A binder for this site on FliW, a flagellar assembly factor from Bacillales, has to cover greasy side chains that lie right beside acidic ones. Burying the first kind is generally favorable, while burying the second without a polar partner is costly. All structures and binding effects described here are computational predictions that await experimental testing.

The target sequence was: MNIQTKFLGEVEINLSEIITFENGLPGFQEYTKYILLGLDADLPIALLQSTEDEQIGFVVGYPFAFKQDYAFELSEEDKEQLQFEEESEAATYTVITLKENFADSTINLLAPIVINMKQKLGKQIVLQDSEKYPLRYQIAIAEGSGK

The starting antibody Fv, numbered sequentially along each chain, was: VH: QVQLPESGPRLVKPSETLSLTCSVSGESIFNLQLAWTWIRQHPGKGLEWIGNINVFGKTDYSPSLKTRLTISIDTSKNQFYLRLNSATAADTAVYYCARVGLRYVSNRLTPIPIDVWGQGTTVTVSS VL: DIVMTQSPLSLPVTPGEPASISCRSSQSLLYSKGKNFLDWYLQKPGQSPQLLIYLASKRASGVPDRFSGSGSGTYFTLKISRVEAEDVGVYYCMQVLQYPLTFGQGTKVEIK

Predicted structure:
């Protein structure tokens, strides 16, 4: 199956890789089907692209590459909605606000996207402590230093 | 209309640093679908890939040059750079900067093809 | 490193006749079934290289249809159905499957 994407043009996708956000994303609730497209094996960056509208796509990153001690708890309701059997099944991403100089870009640590990769279910979680979880965390310090 | 002129010193002394600039015109260097490439051609020999850089600053280097090689990008100047330390006569070559397309093929972003080349600049490493 | 080997290294031709250049890789360039990560370039005398063929068989924009690419896995062929005078130069294959990206040695095509 081929889809048009916001940043990458036409892309061939496997239907088994489509992730369902049953309630969509905040501000985009009408879009429930997404594909996660890795950009580079050595970069903690991907595109979360709607399969329903080519104009709906988000640059996301693996937050632990930028803030190694990033951690939060999922509520029991979120675990049930995402159908987790173990927390190790969770994949965590955060939206990147790109700047023209990539080092000045920010990630949204307040509202991680959590995906059950086995069940292909996703949800954006809004955390409560905005002092502990910044909305605009600058990624400059983590310039691909993947120690 | 995209052009990639190379510039820098044409004569470099042994043990000194070879430095080149590629000035991109006709498009923005900040493009998620592109990477920027250095390639060289030794006298009477074939083409050798040196390395790539993307707009995130991620580099991929030829292993034979990696310990002496730095490629960098400055999106505000629409330029990318080659720096090769400890030059020897074996580094004498025509140096090309080039644009490589990134295509999402089989679940990965792949460097296909090199579609725009600079005119090349000859660098001689000699005392 | 994937080693690319071209044959022949020198190819004298007569205008109007066909020409064929082969390229072998030390590893398969077939990534997923149907995609071969091999490109062909021509460097005309005194010029920068120019793209001819990508993904083993796709002609680049503006390339005449007398140029064709074929092959899969570890063996690839560039064919010129009827050589013209402007086709002289050095032809290179290049693998783009994995870093480091590597070229063949080149095949010099010249008029007899």

At the start, heavy-chain F56 lay against target L39, L43, I45 and F102, while heavy-chain Y104 covered target L8, V11 and L37. Target D40 and D42 formed salt bridges with heavy-chain K58.

The first candidate, heavy-chain F30Y+D60R+R108Y, showed a large decrease in predicted affinity. Heavy-chain F30 had rested on target E100, heavy-chain D60 had sat near the like charge of target D40, and heavy-chain R108 had made no lasting contact. The new complex could not be modelled reliably, so no single mutation could be blamed.

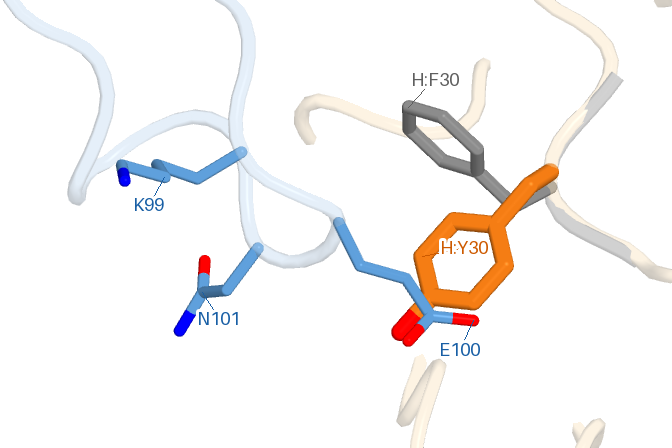
Heavy-chain F30Y is overlaid on the earlier pose near target K99, E100 and N101, with the old side chain gray, the new one orange and target residues blue. The close-ups each come from a single predicted structure, whose polar contacts are dashed; the text goes by what most predictions agree on, which may be fewer bonds.

Heavy-chain F30Y alone was also expected to be a much weaker binder. Tyrosine adds only a hydroxyl to the CDR-H1 ring that had touched target E100, yet no dependable pose emerged, and the contacts did not explain why. The starting design remained the running best.

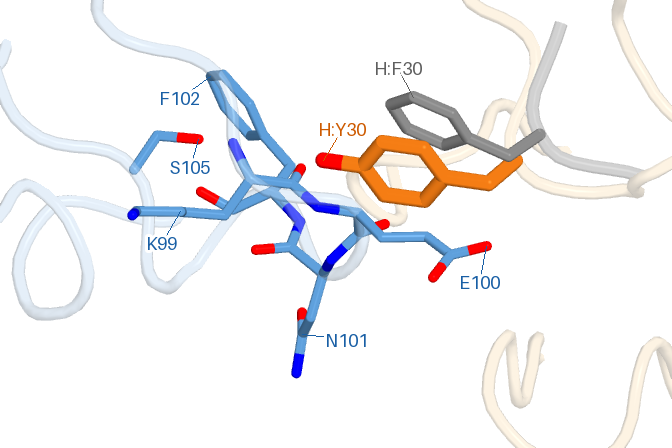
Heavy-chain F30Y is overlaid on the earlier pose beside target K99, E100 and F102.

With heavy-chain F30Y+Q33R+D60R, predicted affinity increased. Heavy-chain Y30 now hydrogen-bonded to the backbone of target K99. Heavy-chain R33 lay against target L8, giving up the glutamine's packing and backbone hydrogen bond with target F7. In CDR-H2, heavy-chain R60 replaced a like-charge encounter with salt bridges to target D40 and D42. Target D40 also gained a hydrogen bond from heavy-chain N54 and lost its bridge to heavy-chain K58.

The charge reversal made chemical sense, but F30Y and D60R had both appeared in the first candidate, so the benefit seemed to depend on the combination. All three mutations were carried forward in the new running best.

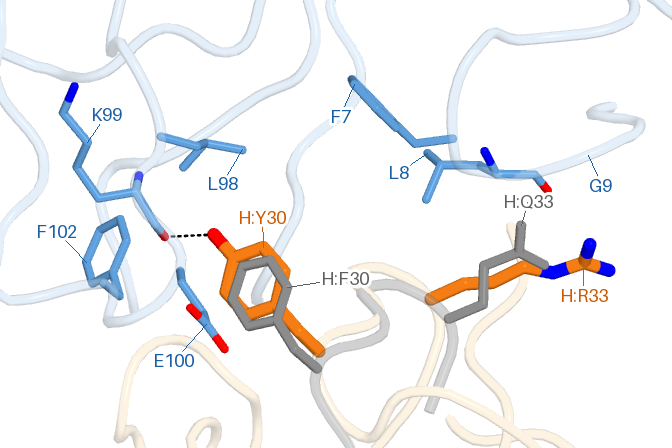
Heavy-chain Q33R and F30Y are shown with target F7, L8, K99 and E100.

Heavy-chain I53V+G57A+R60L sharply decreased predicted affinity and gave no trustworthy pose. Heavy-chain I53 and G57 had not engaged the target consistently, whereas heavy-chain R60 had bridged both aspartates. Leucine cannot pair with a carboxylate, which made R60L a plausible, though unisolated, cause.

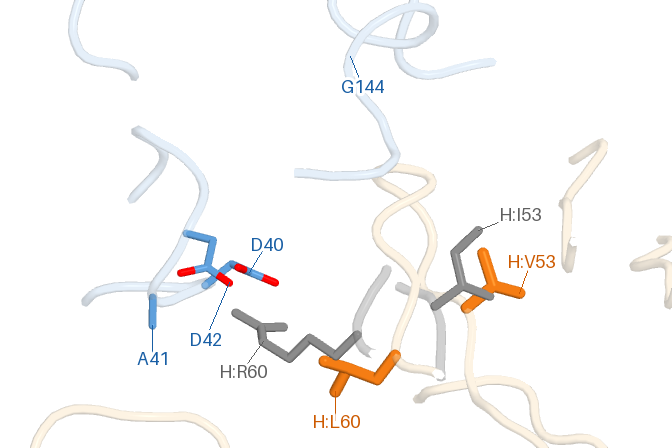
Heavy-chain R60L and I53V are shown with target D40, A41 and D42.

A much weaker binder was expected from heavy-chain L109E. This CDR-H3 leucine had packed against target L39, and the glutamate variant could not be placed with confidence. Putting a carboxylate against a hydrophobic residue, next to acidic target D40, probably sacrificed packing and added repulsion.

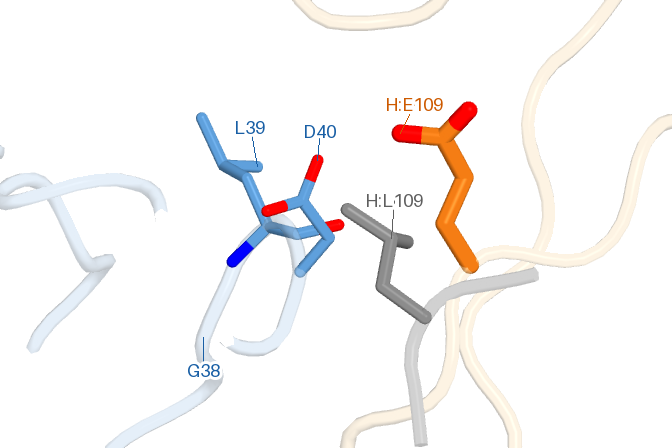
Heavy-chain L109E is shown beside target G38, L39 and D40.

Heavy-chain V100I left predicted affinity essentially unchanged. Neither side chain at this CDR-H3 position held a contact with the target. A salt bridge appeared elsewhere, between light-chain K33 and target E12, without evident benefit, and the mutation was not kept.

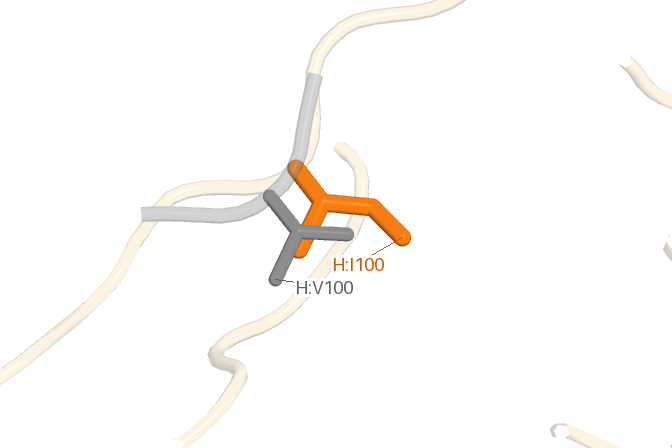
Heavy-chain V100I is shown with no target residue close enough to draw.

For heavy-chain Y30K+F56P+G57T, predicted affinity decreased steeply, and no reliable pose remained. The mutations removed the tyrosine that bonded to target K99 and the phenylalanine that touched four hydrophobic target residues. Proline offers far less surface and restricts the backbone, so F56P was a likely contributor, although the three effects could not be separated.

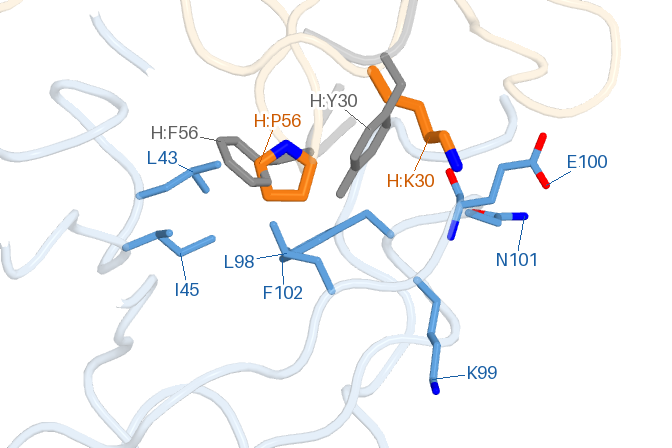
Heavy-chain F56P and Y30K are overlaid on the earlier pose near target L43, I45, K99 and F102.

Heavy-chain N107S was expected to bind about as well as the running best. The CDR-H3 asparagine had only grazed target N14 and E17, and serine grazed just E17. With apparently little to gain or lose there, asparagine stayed.

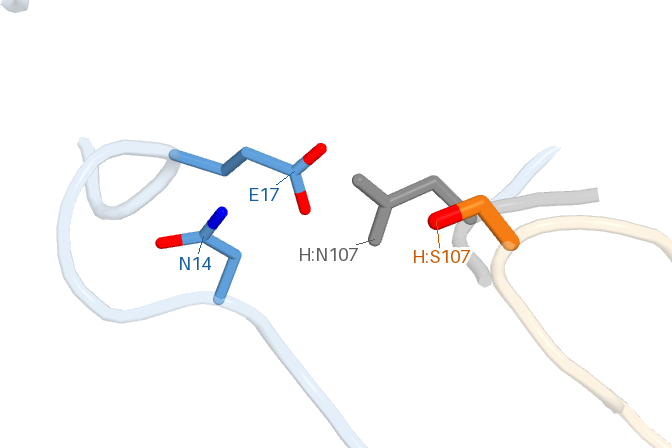
Heavy-chain N107S is shown near target N14 and E17.

Heavy-chain Y30I+R33W+N107L was expected to be a far weaker binder. Isoleucine could not offer the tyrosine's hydrogen bond to target K99, and tryptophan put a rigid ring system where flexible arginine had lain against target L8. Either might have mattered, as might the leucine, but without a credible pose the cause stayed open.

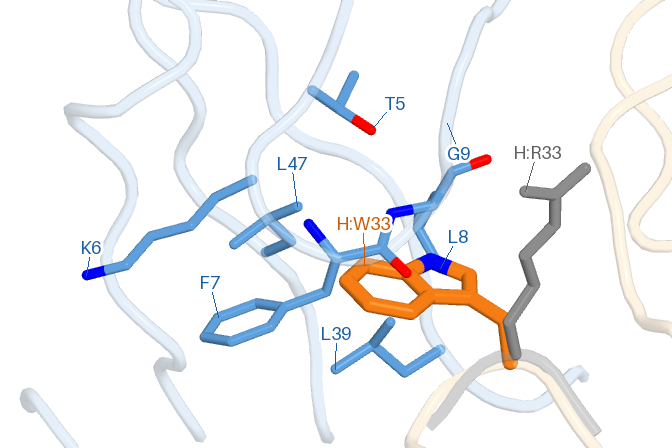
Heavy-chain R33W is overlaid on the earlier pose among target F7, L8, G9 and L39.

Predicted affinity decreased with heavy-chain Y30Q. Glutamine only brushed target K99 and E100, losing the backbone hydrogen bond, and the reappearance of the bridge from light-chain K33 to target E12 did not compensate. A polar group alone seemed insufficient without tyrosine's reach and ring.

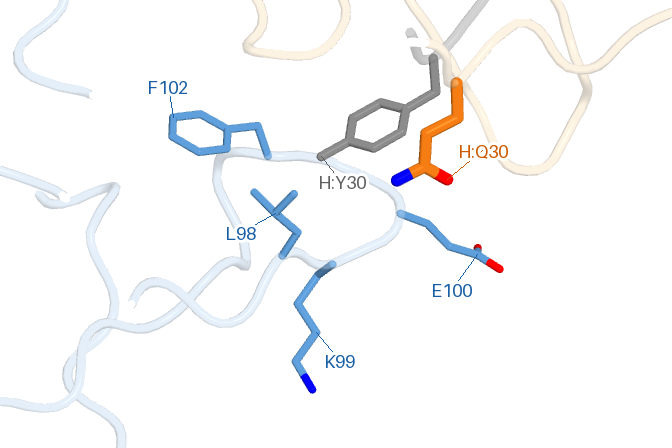
Heavy-chain Y30Q is shown with target L98, K99 and E100.

Heavy-chain Y30E caused a large decrease in predicted affinity, leaving the pose uncertain. Glutamate lacks the ring, cannot ordinarily donate a hydrogen bond to the backbone of target K99, and would bring negative charge near target E100. That could explain why it fared worse than glutamine.

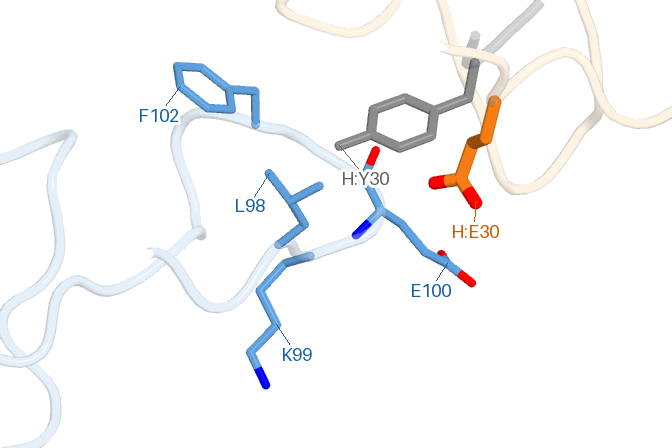
Heavy-chain Y30E is shown near target K99, E100 and F102.

Predicted affinity held steady with heavy-chain G57A, which was not retained. Glycine had made no lasting contact, and the added methyl only skimmed target E143 and G144. This tolerance suggested that the earlier I53V+G57A+R60L loss came mainly from the other mutations.

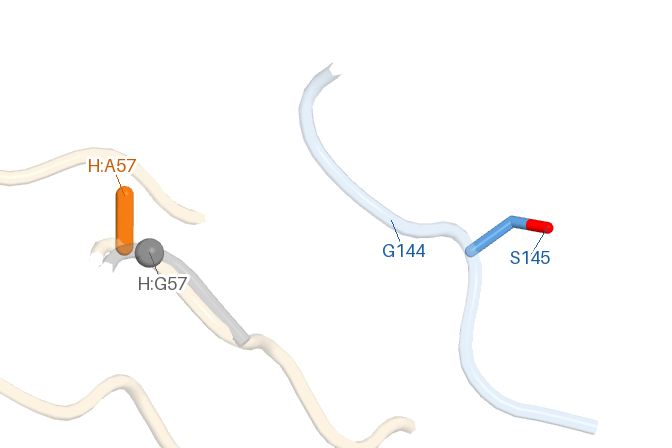
Heavy-chain G57A is shown near target G144 and S145.

Heavy-chain G57L was expected to be a stronger binder. Unlike glycine, leucine packed against target F102, G144 and S145. It apparently had the length that alanine lacked to extend the hydrophobic contact of neighboring heavy-chain F56. This candidate became the running best.

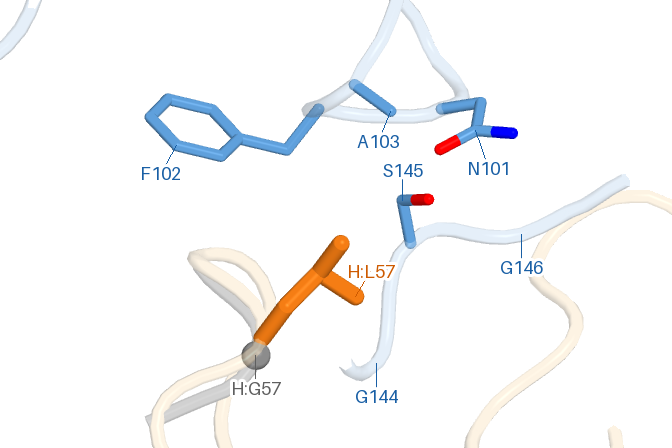
Heavy-chain G57L is shown with target F102, G144 and S145.

Predicted affinity increased with heavy-chain R108Y, which was also carried forward. The CDR-H3 arginine had found no stable partner, whereas tyrosine lay against target G38 and A41. Such small residues probably let a flat ring approach closely. The same mutation had been part of the first candidate, showing how a combination can hide a useful change.

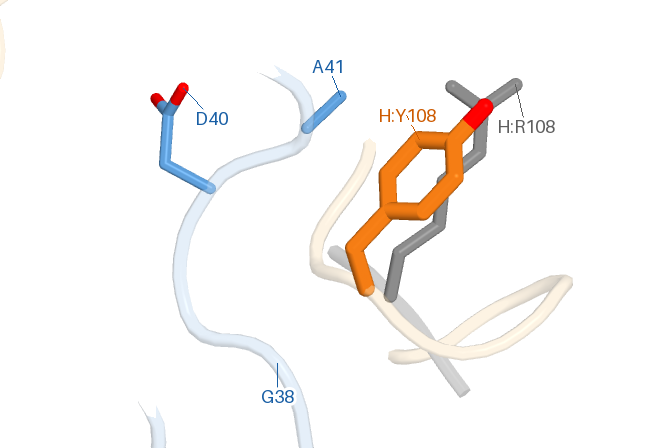
Heavy-chain R108Y is shown with target G38, D40 and A41.

Heavy-chain L57D+R60K+N107D was expected to be a much weaker binder than the running best. Heavy-chain D57 left target F102 for target K147. Heavy-chain K60 bridged only target D42, and target D40 also lost its hydrogen bond from heavy-chain N54, although heavy-chain K58 gained a bridge to target D42. Heavy-chain N107 had by then formed a backbone-to-backbone hydrogen bond with target G38, which the aspartate scarcely reached. These losses probably added up, in unknown proportions.

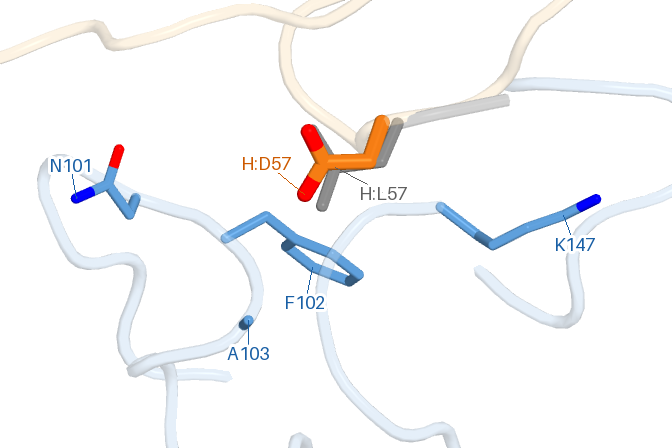
Heavy-chain L57D is shown near target F102, A103 and K147.

The best design overall carried heavy-chain F30Y+Q33R+G57L+D60R+R108Y. It had a confidently modelled interface and was expected to be a far stronger binder than the start.

Its sequence was: VH: QVQLPESGPRLVKPSETLSLTCSVSGESIYNLRLAWTWIRQHPGKGLEWIGNINVFLKTRYSPSLKTRLTISIDTSKNQFYLRLNSATAADTAVYYCARVGLRYVSNYLTPIPIDVWGQGTTVTVSS VL: DIVMTQSPLSLPVTPGEPASISCRSSQSLLYSKGKNFLDWYLQKPGQSPQLLIYLASKRASGVPDRFSGSGSGTYFTLKISRVEAEDVGVYYCMQVLQYPLTFGQGTKVEIK

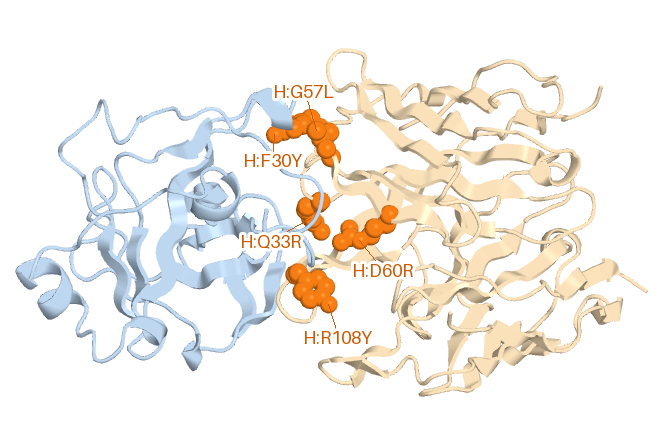
The whole final complex is shown with the target pale blue, the binder pale orange and the mutated side chains as orange spheres.

Taken together, the predictions favored substantial hydrophobic side chains over the target's greasy surface: heavy-chain F56 and L57 around target F102, heavy-chain L109 on target L8 and L39, and heavy-chain Y108 over target G38 and A41. Heavy-chain L32 and Y104 also packed there but were never varied. At the polar edges, the predictions favored heavy-chain R60 facing target D40 and D42, and heavy-chain Y30 reaching the backbone of target K99, a pair that helped only when accompanied by heavy-chain R33. Light-chain K33 added a peripheral bridge to target E12.

The predictions argued against acidic side chains at heavy-chain positions 30 and 109 and, less directly, against an acid at 57 or the loss of F56 or R60. Small substitutions at positions that hardly met the target offered no predicted gain.